# Substitutions in a minibinder against GldH

The target is the gliding motility lipoprotein GldH from Flavobacteriales.

Target sequence: MFRLKKSYFLLITLLLFSCGKPPVVQTLISNVDEVWWQDSALSVDVSILDTSNVYRVSFQLRHTSEYPYSNLFLFRYVLSETQTEYQDTVEITLSNGGSWIGKGIGALKTINLPYHQNGVKFPRPGNYRFVFYHGMRDEPLKGIKDLALVIDSENLIN

Starting binder: MPESSTFADMVRYYAEEDGLSTEEAARLLREEYYERFQRIRRSLERNGASPAELERFDRFVERQFR

Predicted structure:
Amino acid sequence: MFRLKKSYFLLITLLLFSCGKPPVVQTLISNVDEVWWQDSALSVDVSILDTSNVYRVSFQLRHTSEYPYSNLFLFRYVLSETQTEYQDTVEITLSNGGSWIGKGIGALKTINLPYHQNGVKFPRPGNYRFVFYHGMRDEPLKGIKDLALVIDSENLIN
Amino acid sequence: MPESSTFADMVRYYAEEDGLSTEEAARLLREEYYERFQRIRRSLERNGASPAELERFDRFVERQFR
Repeated sequence: MFRLKKSYFLLITLLLFSCGKPPVVQTLISNVDEVWWQDSALSVDVSILDTSNVYRVSFQLRHTSEYPYSNLFLFRYVLSETQTEYQDTVEITLSNGGSWIGKGIGALKTINLPYHQNGVKFPRPGNYRFVFYHGMRDEPLKGIKDLALVIDSENLIN
Repeated sequence: MPESSTFADMVRYYAEEDGLSTEEAARLLREEYYERFQRIRRSLERNGASPAELERFDRFVERQFR
């Protein structure tokens, strides 16, 4: 009897940990393996079913310590099946005062960045394609390892 | 935090890096980036992009130069 209560308490505790913040989508957008050609899109398809949710979209960039610049321009866009839903150009700051902003011991530095400053709703259910091109003048650009997209559900329910 | 950047912002960045006037850098970069996007467009076509996909890409390209 008392042992059953402890087991139930442990199960509840585990469920609370499990309900933390699993990503809705986490997909490695392809490995450019430190060679990123200007015409190489990094893209991923995301299936969105629930348009009432607010989502937090972010991306993770990994680069080597040999990356030659303090910045990275990215051309970004999001396609639905019927139209371009979003497009911009951004500048990513990778080093500040001669030190990499990204974290990691050794050759790879990891930086996590929001895609949008705020959470977003998707206007329709369906497939959305997130696309990145580098905006640097290099051909190819060297020193970028990979990019990943992360989409989390924001806290819509207490 | 990613900072929104326009083509004009990229022109100013590269003008400073290359020691060019903004006008000279704008001319160079517009031609260079337009040619790049046309290469990408041809690759999409060869890989079977639909007319709708190509139209969406063309609108994306136009927005880069605003």

All structures and binding outcomes here come from computation, and none has been measured.

## Round 1: E3M

With E3M, in the binder's N-terminal loop, computed binding goes down. Both the old Glu3 and the new methionine form a backbone-to-backbone hydrogen bond with target Glu91, so the contacts leave the drop unexplained. The starting design remains the template, the best design so far, on which each round builds.

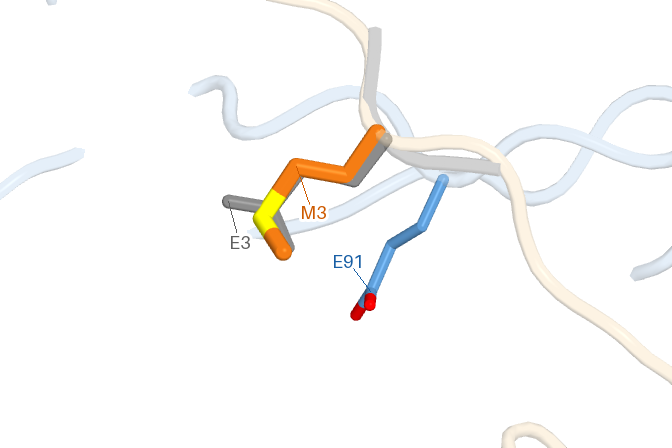
E3M beside target Glu91, with the old side chain in gray, the new one in orange and the target in blue. Here and below, any dashes link polar atoms that lie close in one sampled model; some don't hold up in repeat predictions, and the text doesn't count them.

## Round 2: E32K

E32K, in helix 2, is predicted to be very harmful. Binder Glu32 forms a salt bridge with Arg137 in a target loop, while lysine finds no lasting partner. Placing a positive charge near that arginine probably costs more than simply removing the bridge would. The template keeps its glutamate.

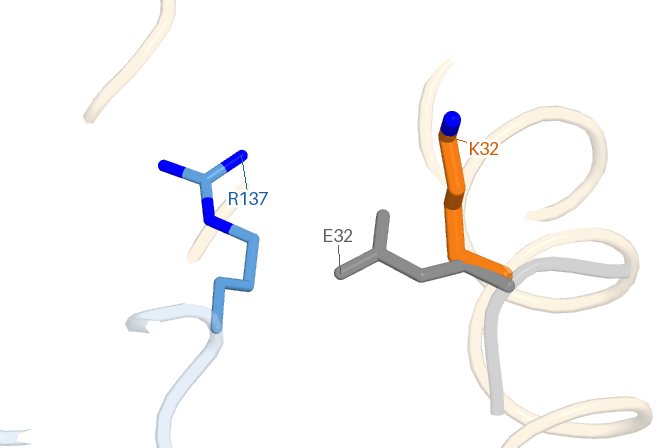
E32K and target Arg137.

## Round 3: Y14V, F37I, I40V and R63V

Together, Y14V, F37I, I40V and R63V score far below the template and are dropped. In the template, binder Tyr14 lies against target Phe73 and Arg137, Phe37 against target Phe75, Ile40 against target Asp39 and Tyr133, and Arg63 against target Gln87. The variant cannot be placed reliably on the target. Shrinking side chains on all three helices may remove too much contact surface, but no single substitution can be blamed.

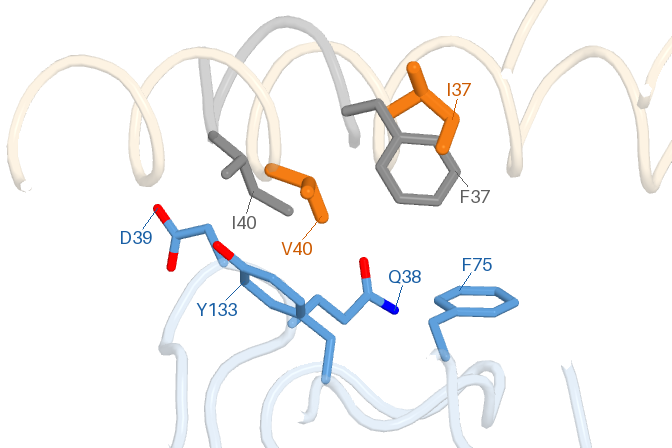
I40V and F37I with target Gln38, Asp39, Phe75 and Tyr133.

## Round 4: P2H, Y13R, R36K and R56F

Computed binding falls sharply when P2H, Y13R, R36K and R56F are combined, and the set is discarded. Binder Pro2 nestles among target Phe59, Val90, Ile92, Leu113 and Pro114, whereas histidine only grazes target Thr93, and the neighboring backbone bond to target Glu91 disappears. Binder Arg13 gains a salt bridge to that glutamate, Lys36 keeps just one of the arginine's two bonds to the target backbone, and Phe56 retains the old neighbors. Losing the proline's hydrophobic seat is one plausible cost among several.

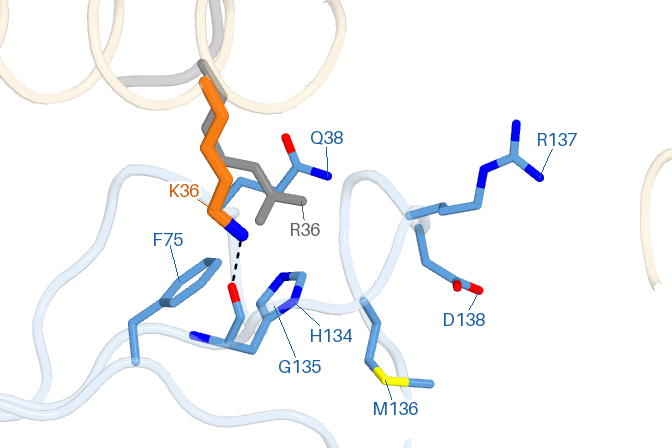
R36K with target Gln38, Phe75 and His134 through Asp138.

## Round 5: Y13R

On its own, Y13R in helix 1 also scores far below the template. Binder Tyr13 hydrogen-bonds to target Asn71 and rests on that residue and target Phe73. Arginine preserves these contacts, adding a hydrogen bond to target Ser70 and a salt bridge to target Glu91, so the contacts do not account for the loss. A rigid aromatic ring may suit this surface better than a flexible, charged chain. Tyrosine stays.

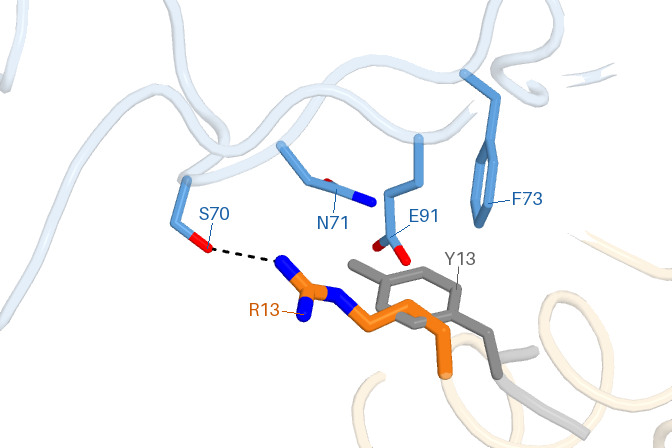
Y13R among target Ser70, Asn71, Phe73 and Glu91.

## Round 6: Y33T

Y33T, in helix 2, is predicted to be harmless. Binder Tyr33 touches target Phe75, Gly135 and Arg137 and hydrogen-bonds to the Gly135 backbone, while threonine holds none of these contacts. Binder Arg36 now reaches target Phe75 and Gly135, which may compensate. With no gain, the template is unchanged.

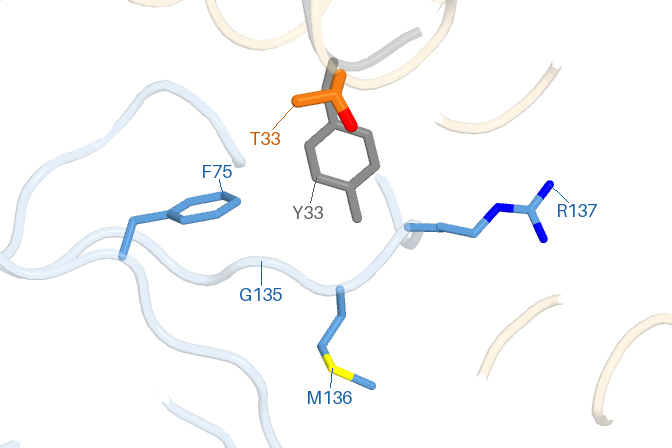
Y33T near target Phe75, Gly135, Met136 and Arg137.

## Round 7: Y14D

Y14D, in helix 1, sends computed binding steeply down and is rejected. Binder Tyr14 spans target Phe73 and Arg137, and with aspartate the complex has no dependable predicted arrangement. An acid might seem a natural partner for arginine, but this position appears to need the broad face of a ring.

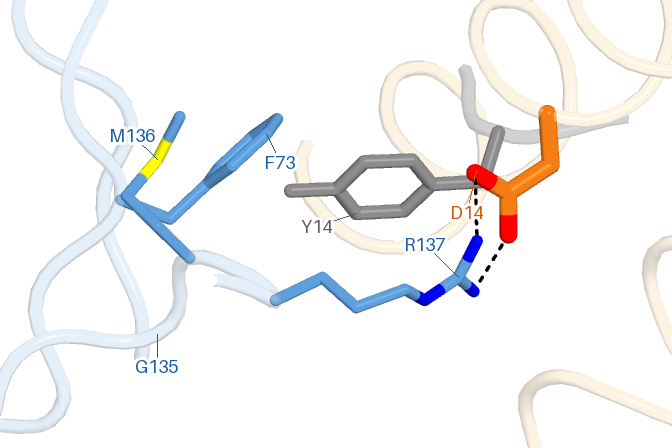
Y14D with target Phe73, Gly135, Met136 and Arg137.

## Round 8: E53P

E53P, in helix 3, scores level with the template and is not kept. Binder Glu53 has no persistent contact, whereas proline meets target Thr82 and Gln83 and its backbone hydrogen-bonds to target Thr84. Elsewhere, binder Tyr33, Ile40 and Phe60 each lose a contact, perhaps canceling the gain.

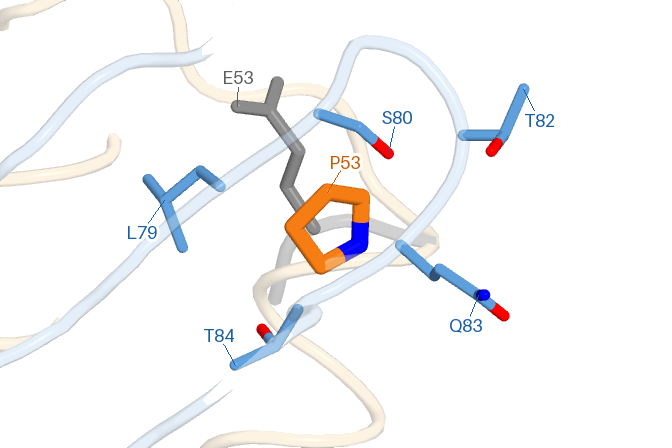
E53P with target Leu79, Ser80 and Thr82 through Thr84, the old binder overlaid on the new pose.

## Round 9: S5A

S5A, in the N-terminal loop, is predicted to be helpful. Alanine keeps the serine's backbone hydrogen bond to target Thr89 and its contacts with target Thr89 and Val90, and adds target Phe73. A methyl group probably suits this largely nonpolar spot better than a hydroxyl. Elsewhere, binder Glu17 gains a salt bridge to target Arg137, while binder Tyr13 lets go of target Asn71. This design becomes the template.

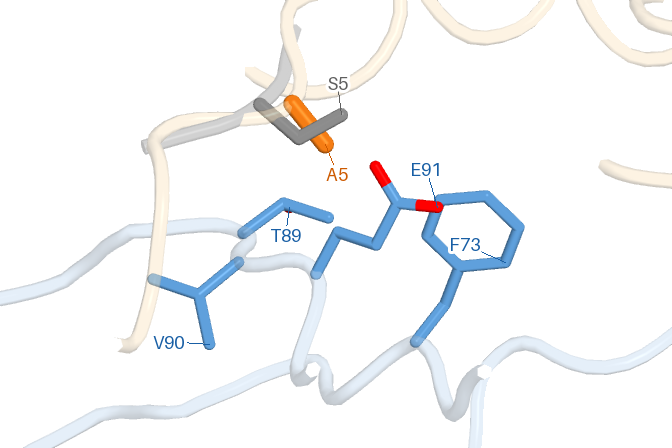
S5A against target Phe73, Thr89, Val90 and Glu91.

## Round 10: E3T

Computed binding holds steady with E3T. Threonine keeps the backbone bond to target Glu91 and removes a negative charge close to it. The lack of benefit suggests that this repulsion matters little at the exposed position, and binder Glu3 stays.

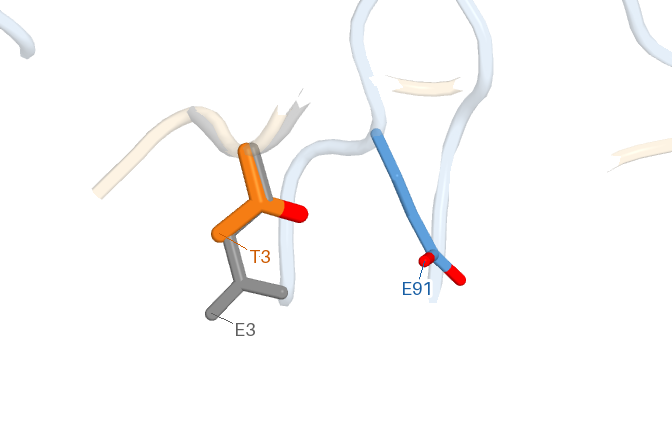
E3T beside target Glu91.

## Round 11: Y14F, Y33R, R36F and R56Y

The combination of Y14F, Y33R, R36F and R56Y scores far below the template and is set aside. Binder Phe14 still touches target Arg137, and binder Arg33 still touches target Phe75. Binder Phe36 gains nonpolar contact with target Tyr133 but gives up the arginine's bonds to the backbone of target His134 and Met136, while binder Tyr56 loses a bond to target Ser80. The new positive charge at position 33, near target Arg137, may contribute, though the effects cannot be separated.

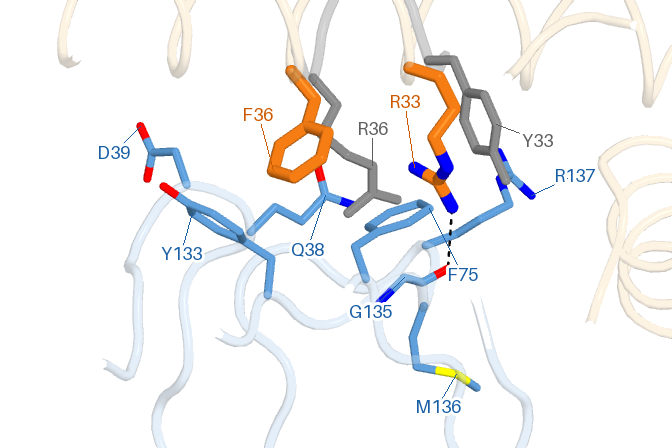
R36F and Y33R with target Gln38, Asp39, Phe75, Tyr133 and Gly135 through Arg137.

## Round 12: D18N

D18N, in helix 1, is predicted to be strongly harmful. Binder Asp18 forms a salt bridge with target Arg137, which asparagine merely brushes, and binder Glu17 loses its bridge to the same arginine. Because asparagine is nearly the same size as aspartate, the negative charge is very likely what matters. Asp18 is retained.

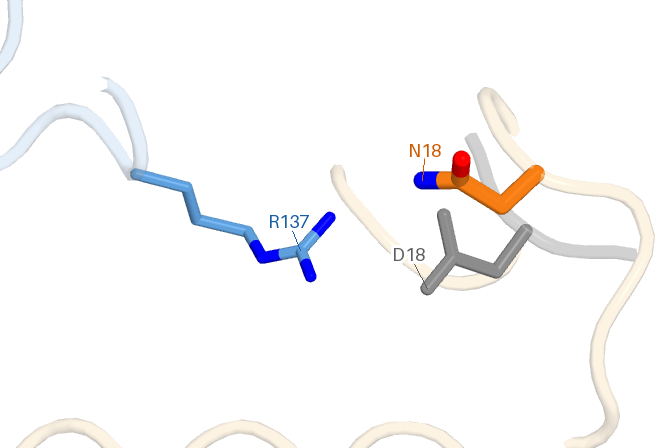
D18N and target Arg137.

## Round 13: E3P, A5E, Y13F and Y33R

Computed binding drops a long way with E3P, A5E, Y13F and Y33R, and none is carried forward. The N-terminal loop loses its hold: binder Pro3 and Glu5 lack the backbone bonds to target Glu91 and Thr89, and binder Pro2 leaves target Phe59 and Val90. Binder Phe13 and Arg33 stay on target Phe73 and Phe75, respectively. Proline has no amide hydrogen to donate and glutamate fits poorly in a small nonpolar site, so either could contribute, although neither is tested alone.

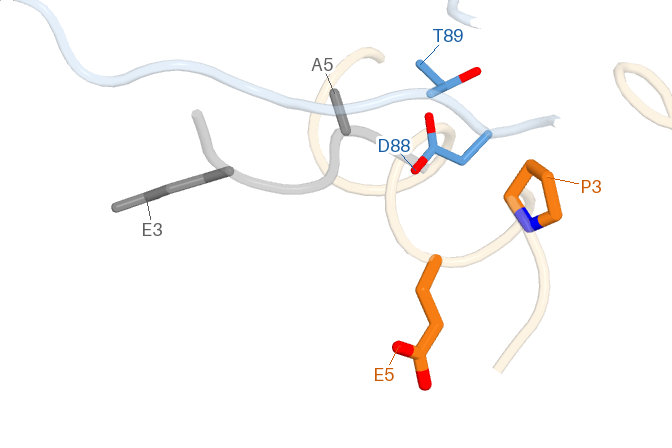
A5E and E3P near target Asp88 and Thr89, the old binder overlaid on the new pose.

## Round 14: E53N

E53N scores above the template and replaces it. Where binder Glu53 has no stable partner, asparagine touches target Leu79, hydrogen-bonds to the backbone of target Ser80 and Gln83, and bonds through its own backbone to target Thr84. An amide can donate hydrogen bonds, as a carboxylate cannot, which probably suits this turn of the target. The pose also shifts, restoring binder Tyr13's bond to target Asn71, so the benefit may not be wholly local.

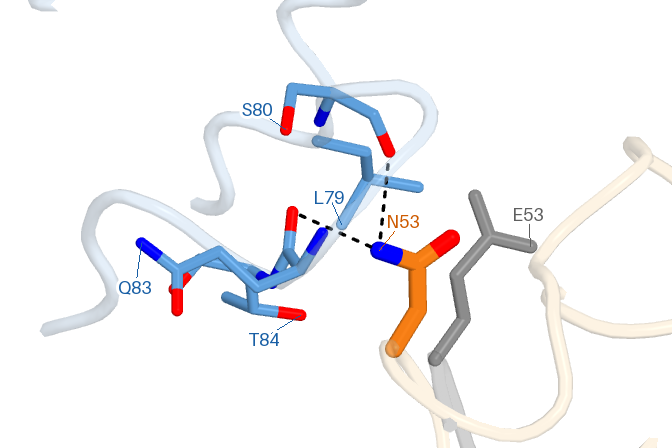
E53N with target Leu79, Ser80, Gln83 and Thr84, the old binder overlaid on the new pose.

## Round 15: L44F

L44F, in helix 2, leaves computed binding about where it is. Binder Leu44 contacts target Tyr133, and phenylalanine extends to target Tyr77, Leu79 and Val131 as well. Nearby, binder Ile40 loses target Phe75 and binder Ser43 loses a bond to target Asp39, so the larger ring may only trade one contact for another. Leucine stays.

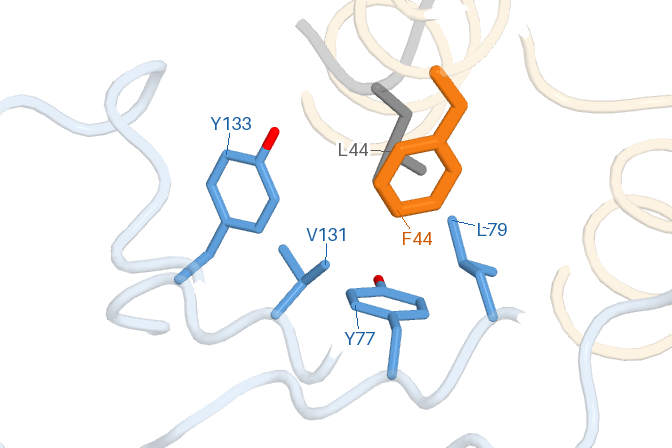
L44F among target Tyr77, Leu79, Val131 and Tyr133.

## Round 16: E3R, Y33R, I40W and R46G

Taken together, E3R, Y33R, I40W and R46G are predicted to do considerable harm and are not adopted. Binder Arg3 gains a salt bridge to target Glu91, and binder Trp40 adds target Gln38 and Tyr77. However, binder Arg33 loses the tyrosine's contacts with target Gly135 and Arg137, and binder Gly46 forfeits a salt bridge to target Asp39. Glycine may also loosen helix 2. Y33R has now appeared in three poorly scoring sets, which is suggestive but does not isolate it.

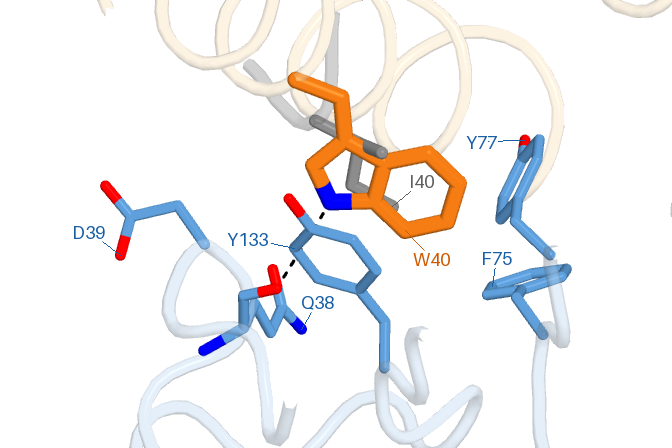
I40W with target Gln38, Asp39, Phe75, Tyr77 and Tyr133.

## Round 17: S4R

S4R, in the N-terminal loop, is predicted to be neutral. Binder Ser4 only skims target Thr89 and Val90, while arginine lies along target Asp88 without forming a salt bridge. That contact alone seems to add little, and the template stands.

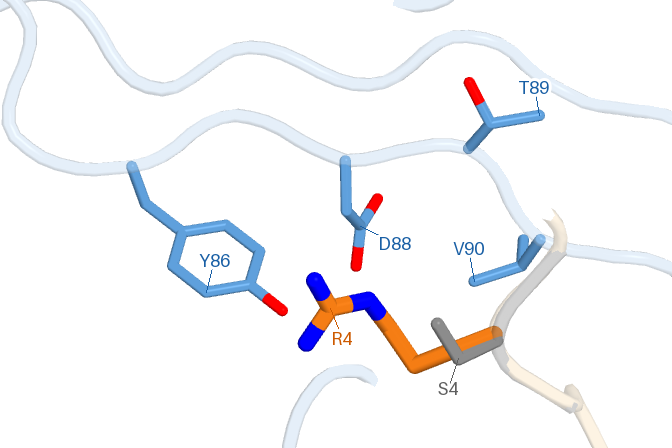
S4R near target Tyr86, Asp88, Thr89 and Val90.

## Round 18: S4R, M10I, R36M and R56A

When S4R is joined by M10I, R36M and R56A, computed binding goes up, and all four enter the template. Binder Arg4 now forms a salt bridge with target Asp88 and a hydrogen bond with target Tyr86. Binder Ile10, like methionine, covers target Phe73 and Phe75. Binder Met36 exchanges hydrogen bonds to target His134 and Met136 for nonpolar contact with Phe75, and binder Ala56 largely withdraws from target Thr84, where binder Asn53 now bonds through its side chain. Since S4R alone is neutral, the gain appears to need at least one companion, but which is unknown.

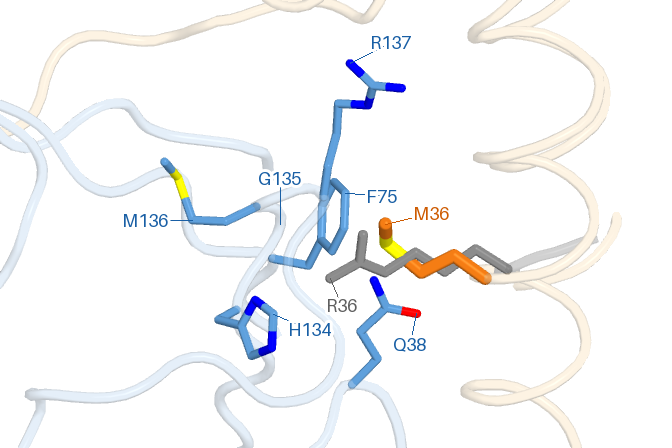
R36M with target Gln38, Phe75 and His134 through Arg137.

## Round 19: E32Q

E32Q scores about the same as the template, which keeps its glutamate. Glutamine gives up the salt bridge and has only marginal contact with target Arg137, while binder Tyr33 gains a bond to that residue's backbone. This bridge seems dispensable, suggesting that E32K suffers mainly from its positive charge, although it is tested on an earlier template.

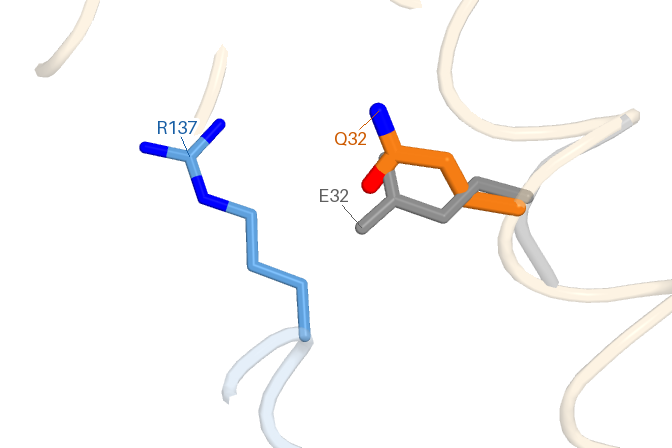
E32Q and target Arg137.

## The final design

The best design comes from round 18 and carries S4R, S5A, M10I, R36M, E53N and R56A. Its predicted binding is far above that of the start, and its interface is modeled with confidence.

Final binder: MPERATFADIVRYYAEEDGLSTEEAARLLREEYYEMFQRIRRSLERNGASPANLEAFDRFVERQFR

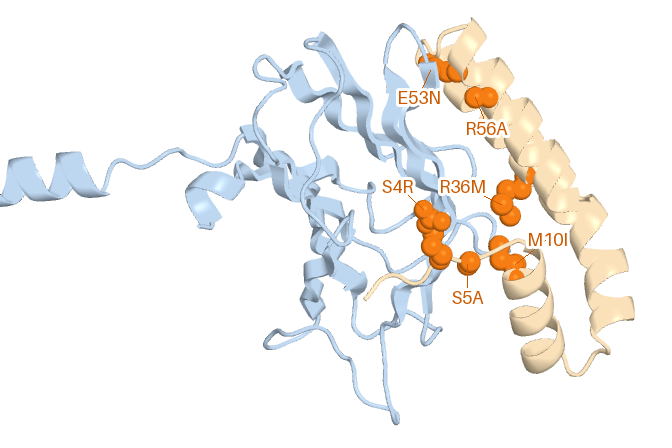
The final complex, with the target in pale blue, the binder in pale orange and the changed side chains as orange spheres.

## What the predictions favor

Around target Arg137, the predictions favor an acid at binder position 18 and an aromatic ring at 14. Binder position 32 accepts glutamate or glutamine, but lysine should be avoided. Across target Phe73 and Phe75, they favor keeping binder Tyr13, even over an arginine with more polar bonds. The best design also places nonpolar residues here at 10, 36, 37 and 40, though none is tested singly, and binder Tyr33 can give way to threonine.

Along the target strand from Thr89 to Glu91, the favored binder keeps backbone hydrogen bonds at positions 3 and 5, with a small alanine at 5 and Pro2 in its hydrophobic seat. Both sets that dislodge this loop score poorly. At the target turn from Ser80 to Thr84, the predictions prefer asparagine at binder position 53 to glutamate or proline. Extra contacts alone, as with L44F or S4R, bring no predicted gain.